# Edits to a minibinder against an F5/8 type C domain

A tryptophan in a loop marked one end of the binding site on the F5/8 type C domain-containing protein from Catenuloplanes indicus. The rest of the site offered a pair of phenylalanines, several glutamates and a strand with backbone groups free to pair. Every structure and binding effect described here was predicted by computation, and none was measured.

Target sequence, possibly a single domain of the protein: MVDLGETWRISSVTLFWETAYGRAYRVEVSGDGSTWKSIYSTTAGAGGTVKATAPKNTTGRYVRLYGTEVATIWGFSIFEMEIR

Starting minibinder, 83 residues: QLKEADVRVLELIQEAEKNGNRYALSVVLDDDDNLVVVFSFADSGDEELTIIERETFSGLSREEARAIMQKYLDAFRAFVEAQ

Folding the sequences together gives this model.
């Protein structure tokens, strides 16, 4: 979970997966850290670079990657999350 | 009117346990854009990890940093599997 410190407009979240990627996961945003809105979901994740474009006028303070199925024994592992 | 987000987080921690020993690799891009790689270890008798090796890289692009992270991750996983 990434805390942006205050509420921002969020246009996209880009995930840079390393080889221990998630097969099923969601990208979620929150204003309060308790109520989450999904902006991207997949059950067929294949790693690599994934850009999740947020719905128009999306705002949030918190961004999280919520994994539901791993592809490897090493769990969910990303190099980088870019929030724009 | 809200400002647009522009945040990049590059941080990876990989932990593993093999034969009672615990291993950890941490790779973080710090606030000065230095990529800091830390390898830590604890044997079965220790409660806390001890830093064994630390390396710092400066002047990297984000793509270069990710490549180094992957190199260290691959080496870490191979090392743990060989223990």
């Amino acid at each position: 979970m990434v805390d942006l410190g205050e509420t921002w407009r969020i246009s996209s979240v880009t995930l840079f997966w390393e080889t221990a990627y998630g097969r099923a996961y969601r990208v979620e945003v929150s204003g309060d850290g308790s109520t989450w809105k999904s902006i991207y979901s997949t059950t067929a994740g294949a790693g690599g670079t994934v850009k999740a474009t947020a719905p128009k006028n999306t705002t949030g303070r918190y961004v999280r990657l919520y994994g539901t199925e791993v592809a490897t024994i090493w769990g969910f592992s990303i190099f980088e999350m870019e929030i724009r | 009117q809200l400002k647009e987000a522009d945040v990049r987080v590059l941080e990876l921690i990989q932990e593993a346990e093999k034969n009672g020993n615990r291993y950890a690799l941490s790779v973080v891009l710090d606030d000065d854009d230095n990529l800091v790689v830390v390898f830590s270890f604890a044997d079965s008798g220790d409660e806390e990890l001890t830093i064994i090796e630390r390396e710092t890289f400066s002047g990297l692009s984000r793509e270069e940093a990710r490549a180094i992270m992957q190199k260290y991750l691959d080496a870490f996983r191979a090392f743990v599997e060989a223990q």

The binder's N-terminal loop and first strand formed backbone hydrogen bonds with target R9, M81 and I83. Its first helix lay across target F16, F79 and E80 and reached target E18, T19 and the loop tryptophan, W74. Each design was made by editing the best binder so far, called the current lead, and was compared with it. The starting sequence was the first lead.

## Q70R

The Q70R edit was predicted to be neutral for binding and was not kept. In the binder's helix, Q70 had hydrogen-bonded to the backbone of target T19 and rested against target F79. Arginine also bonded to that threonine and touched the same ring, so one long polar side chain apparently stood in for another.

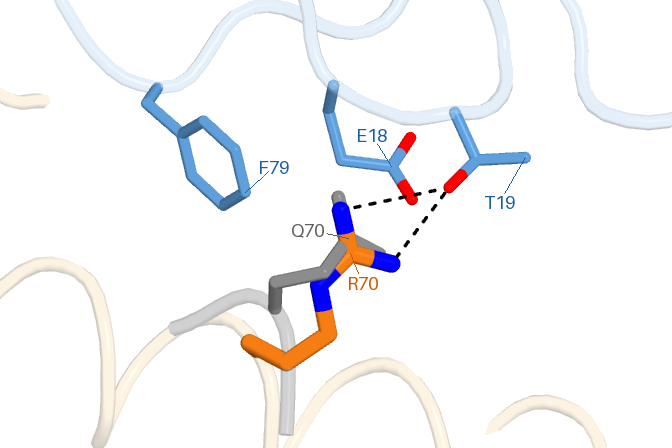
Binder edit Q70R beside target E18, T19 and F79, with the old side chain gray, the new one orange and target residues blue. Dashes in these pictures mark polar contacts in a single prediction; a bond that most other predictions lack is treated as absent in the text.

## K3R

With K3R in the binder, predicted binding held steady, and the lead was unchanged. Both loop residues lay against target W8 and paired through the backbone with target R9. Arginine added a salt bridge to target E6 without evident benefit, perhaps because water competes well for such charges.

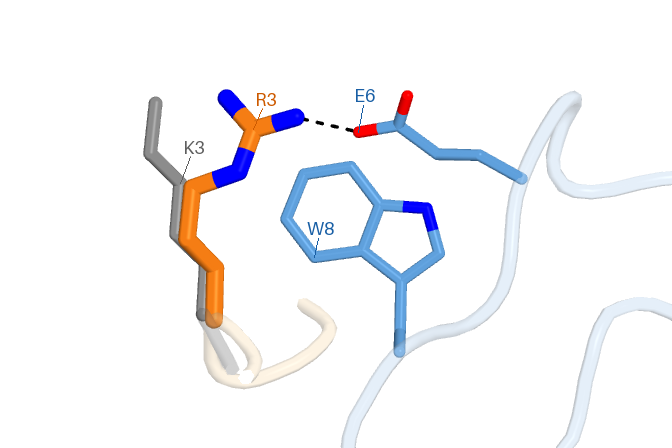
Binder edit K3R with target E6 and W8.

## V9M+L10W

Binding after V9M+L10W was predicted to be greatly reduced, and the pair was dropped. In the binder's first strand, V9 had touched target V2 and paired with the backbone of target M81, while L10 had leaned on target E80. Neither replacement could be placed reliably. The added bulk may have disturbed strand pairing, but no dependable contacts showed this.

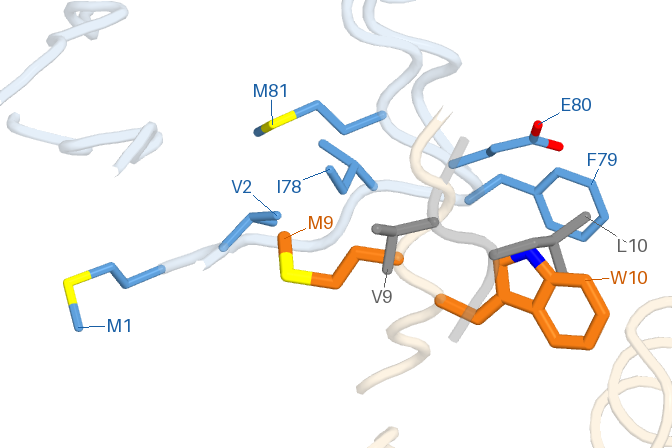
Binder edits V9M+L10W with target M1, V2, I78, F79, E80 and M81.

## Q14Y

The sequence containing Q14Y was modelled as binding the target more loosely and was set aside. Binder Q14, further along the first strand, had sat against target W74. Tyrosine can stack with tryptophan, but its position here was uncertain, leaving the loss without a structural explanation.

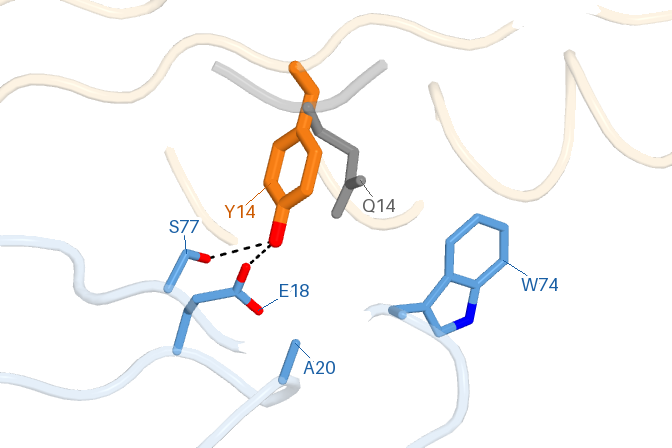
Binder edit Q14Y near target E18, A20, W74 and S77.

## R66H

The R66H design was predicted to bind far more strongly than the current lead, and replaced it. In the binder's helix, R66 had contacted target F16 and F79 and formed a salt bridge with target E80. Histidine retained the aromatic contacts and hydrogen-bonded to the glutamate. A compact polar ring plausibly suited this mixed aromatic and acidic patch better than a long flexible chain. Nearby, binder R62 gained contact with target F16 and a salt bridge to target E82, and binder R8 no longer sat near the like charge of target R84.

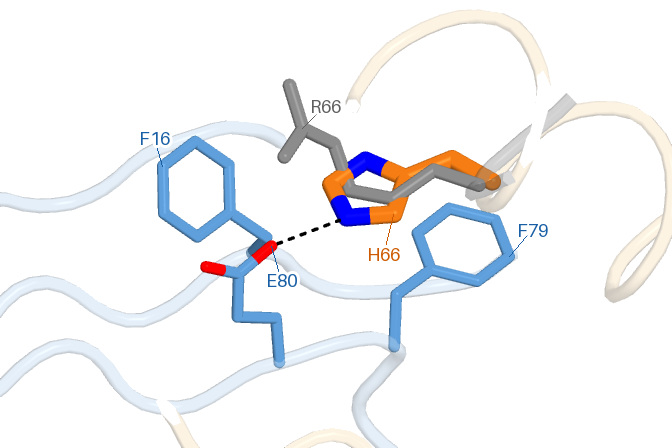
Binder edit R66H with target F16, F79 and E80.

## L10F+L73V

Once edited by L10F+L73V, the binder was expected to bind more strongly, and both edits joined H66 in the current lead. Binder F10 in the strand still touched target E80, and the smaller V73 in the helix still touched target E18. That glutamate also regained contact with binder L12 and gained packing and a hydrogen bond from binder Q70. A closer fit around it may explain the gain, although neither edit was tested alone.

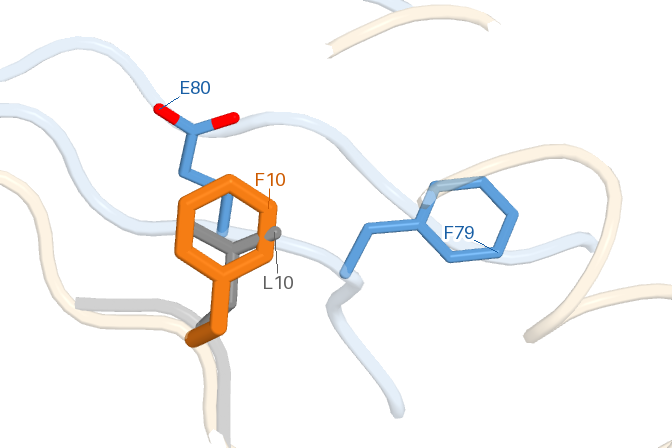
Binder edit L10F beside target F79 and E80.

## A5D+H66W

The A5D+H66W edits hurt predicted binding severely and were discarded. Binder A5 had nestled among target W8, I83 and R84 and paired with the backbone of target R9. Aspartate only grazed the tryptophan, and neighbouring binder loop residues lost contacts too. Binder W66 preserved the contacts with target F16, F79 and E80. A charge in the snug alanine site was therefore a plausible cause, though the larger ring could also have contributed.

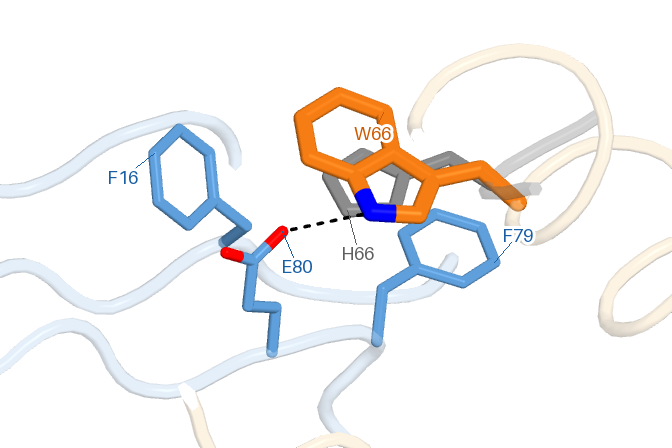
Binder edit H66W with target F16, F79 and E80.

## E11R

With E11R in the binder, computed binding stayed level, and the edit was not adopted. This strand residue only brushed target I78 and F79, and arginine added merely a glancing approach to target M1. The side chain was probably too peripheral for its charge to matter.

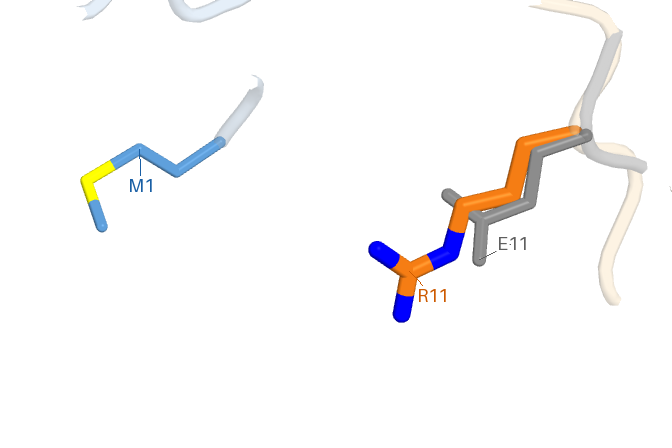
Binder edit E11R with target M1.

## V7W+R77S

Predicted binding after V7W+R77S fell sharply, so the current lead stood. In the binder's strand, W7 kept valine's contact with target L4 and its backbone bond to target I83, and also reached target W8. In the helix, serine made no lasting contact, whereas binder R77 had formed a salt bridge with target E18, hydrogen-bonded to target T19 and lain against target W74. Losing these interactions seemed the likelier cause, but the edits were not separated.

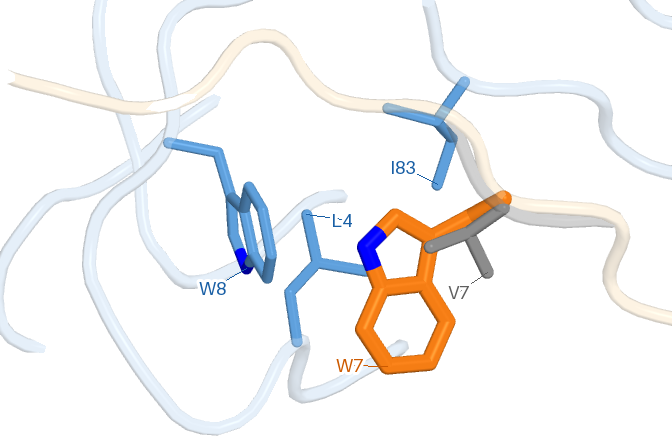
Binder edit V7W among target L4, W8 and I83.

## Q14K

The sequence containing Q14K was predicted to bind much more loosely and was rejected. In the current lead, binder Q14 hydrogen-bonded to the backbone of target W74. Lysine instead formed a salt bridge with target E18 and a hydrogen bond with target S77, while binder L12, Q70 and V73 all lost their packing against the glutamate. The new charge pair apparently did not repay the fit it disrupted.

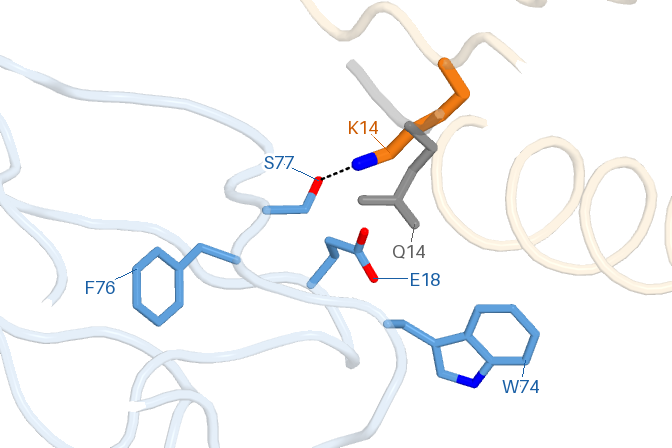
Binder edit Q14K with target E18, W74, F76 and S77.

## F10P+H66R

The F10P+H66R design was computed to bind far more weakly than the current lead and went no further. Binder P10 still touched target E80, while binder R66 contacted target F16 and F79 but lacked histidine's hydrogen bond to that glutamate. Proline has no backbone NH and generally fits strands poorly, so either edit could have been costly.

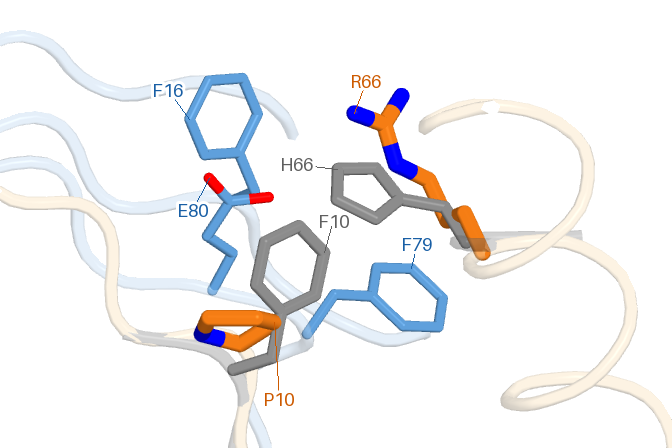
Binder edits F10P+H66R with target F16, F79 and E80.

## H66R

Edited by H66R alone, the binder was expected to bind much less strongly, so histidine stayed. Arginine formed a salt bridge with target E80 and still touched target F79, but lost target F16. Binder R62 also lost its contacts with target F16 and E82. The reversal supported the inference that fit against the aromatic patch mattered more than complementary charge, and showed that a large loss did not require the proline.

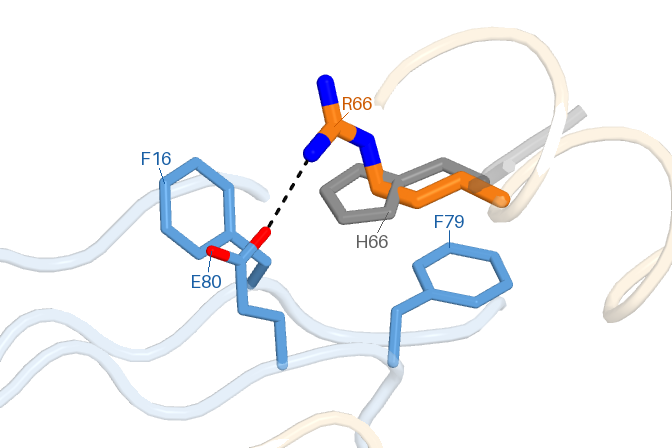
Binder edit H66R beside target F16, F79 and E80.

## Q70H

The Q70H edit hurt predicted binding and was not retained. In the current lead's helix, Q70 both packed against and hydrogen-bonded to target E18 and T19. Histidine kept only the contact with target F79, and binder R77 also lost its bond to target T19. Since arginine had earlier been tolerated here, the position seemed to favor a flexible polar chain able to reach that threonine.

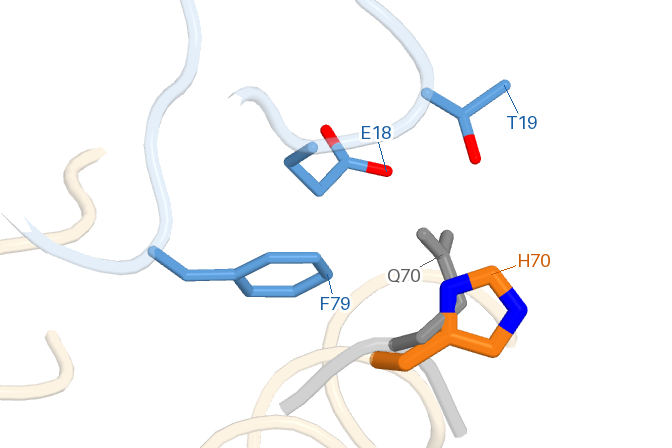
Binder edit Q70H with target E18, T19 and F79.

## E4A+Q14R

With E4A+Q14R in the binder, modelled binding worsened greatly, and neither edit was kept. Alanine gave up the packing and salt bridge between binder E4 and target R9. Binder R14 traded the bond to the backbone of target W74 for contacts with target T19, A20 and W74 and a salt bridge to target E18. Binder Q70 lost its hold on that glutamate, echoing the disturbance seen with Q14K, though each edit's share remained unknown.

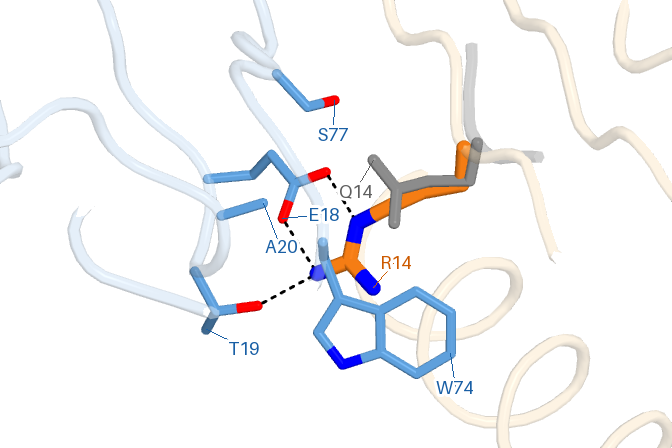
Binder edit Q14R with target E18, T19, A20, W74 and S77.

## R62E

Binding after R62E was predicted to be essentially unchanged, and the current lead remained. In the binder's helix, R62 had touched target F16 and formed salt bridges with target E80 and E82. Glutamate rested against target E80 and put a negative charge near both acids. The contacts did not explain this tolerance, which suggested that those salt bridges were dispensable.

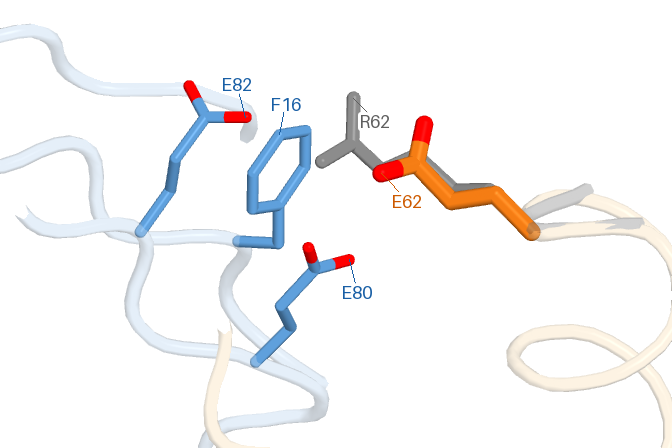
Binder edit R62E near target F16, E80 and E82.

## E4R+L12E

The sequence containing E4R+L12E was modelled as binding far more loosely and was dropped. Binder R4 lost the salt bridge to target R9 and only skimmed that loop. In the binder's strand, E12 hydrogen-bonded to target S77 but replaced leucine's packing against target E18 with a like charge. Binder Q14 lost its bond to target W74, and binder V73 its contact with target E18. Either charge mismatch may have contributed.

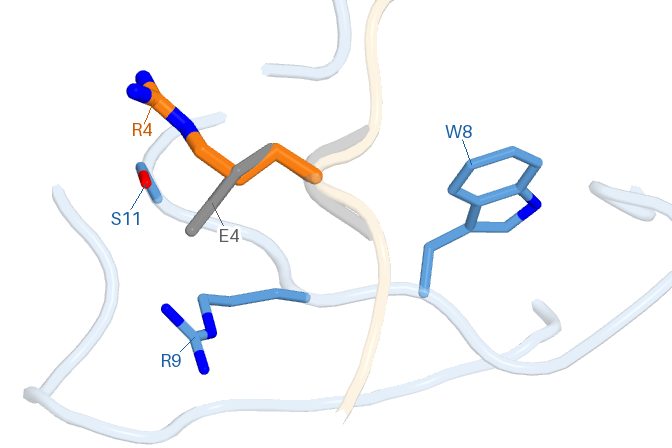
Binder edit E4R with target W8, R9 and S11.

## Q14M+E81G

The Q14M+E81G design was predicted to bind more weakly than the current lead and was not carried forward. Methionine could not reproduce binder Q14's hydrogen bond to the backbone of target W74, and glycine removed the helix side chain that had rested on the same tryptophan. A looser hold on this loop was a reasonable explanation, attributable to neither edit alone.

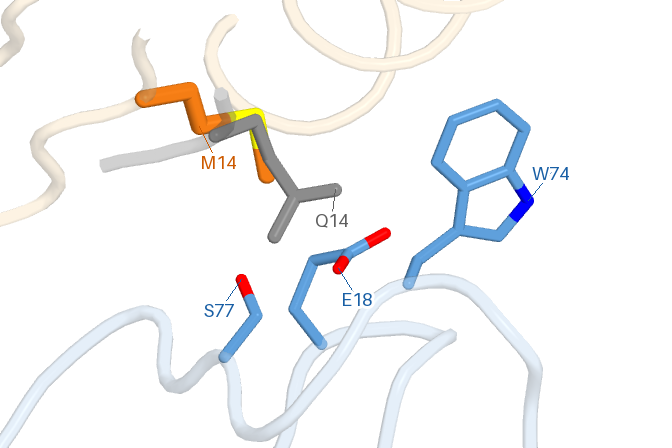
Binder edit Q14M with target E18, W74 and S77.

## E4F

Edited by E4F, the binder was expected to bind about as strongly as before, and the lead did not change. Phenylalanine gave up the salt bridge to target R9 but lay along target R9, I10 and S11. Broader packing may have compensated, implying that this binder loop position did not require a negative charge.

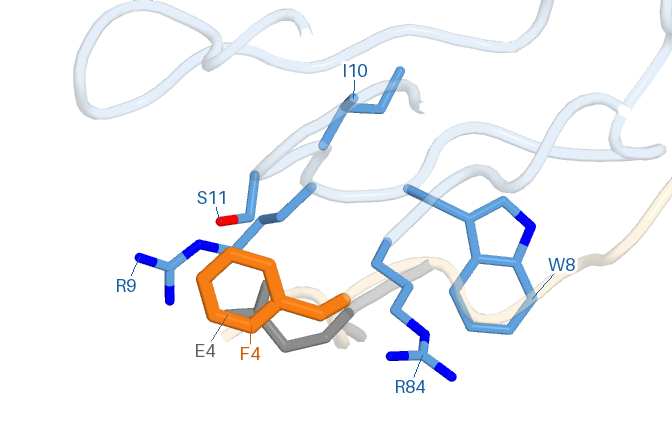
Binder edit E4F with target W8, R9, I10, S11 and R84.

## E4K+H66Q

The E4K+H66Q edits greatly hurt predicted binding and were rejected. Binder K4 touched target R84 in place of target R9. Binder Q66 retained target F79 but lost target F16 and the hydrogen bond to target E80. The result was consistent with a preference for histidine, although the lysine may have shared responsibility.

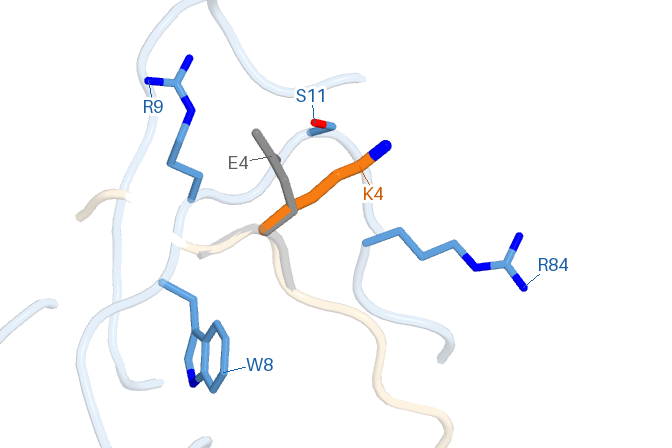
Binder edit E4K with target W8, R9, S11 and R84.

## The final design

The best design carried L10F+R66H+L73V. It was predicted to bind far more strongly than the starting minibinder, and its interface was modelled with confidence.

Final sequence: QLKEADVRVFELIQEAEKNGNRYALSVVLDDDDNLVVVFSFADSGDEELTIIERETFSGLSREEAHAIMQKYVDAFRAFVEAQ

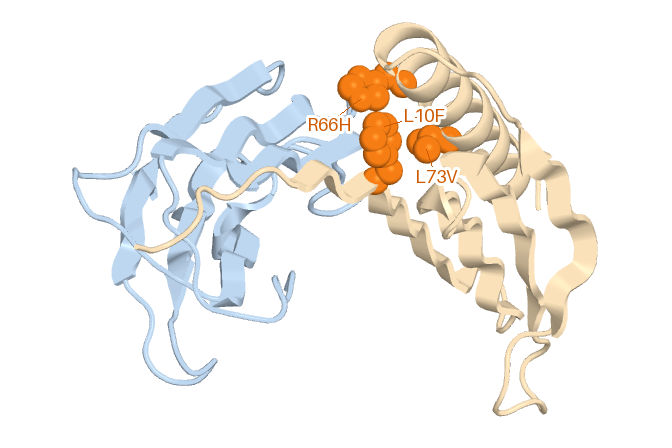
The whole final complex, with the target pale blue, the binder pale orange and the side chains that differ from the start as orange spheres.

## What the predictions favored

The clearest preference was for histidine at binder position 66, where a small polar ring met target F16, F79 and E80 together. Phenylalanine at binder position 10 and valine at 73 were favored as a pair. Around target E18, T19 and W74, the predictions favored neutral, hydrogen-bonding glutamine at binder position 14 and a flexible polar side chain at 70. Paired edits also suggested keeping nonpolar L12 and long, cationic R77 in the binder.

Backbone pairing through binder positions 3, 5, 7 and 9 carried the other end of the interface. Small nonpolar residues at 5, 7 and 9 appeared safest, although their replacements were tested only in pairs. Binder positions 3, 11 and 62 tolerated the edits tried, and position 4 accepted either glutamate or phenylalanine.

The predictions argued against arginine at binder position 66, histidine at 70, and lysine or tyrosine at 14. Less directly, they disfavored acids at 5 and 12, positive charge at 4 and proline at 10. An added salt bridge was no guarantee of better predicted binding, and on this target close packing with well-placed hydrogen bonds appeared to count for more.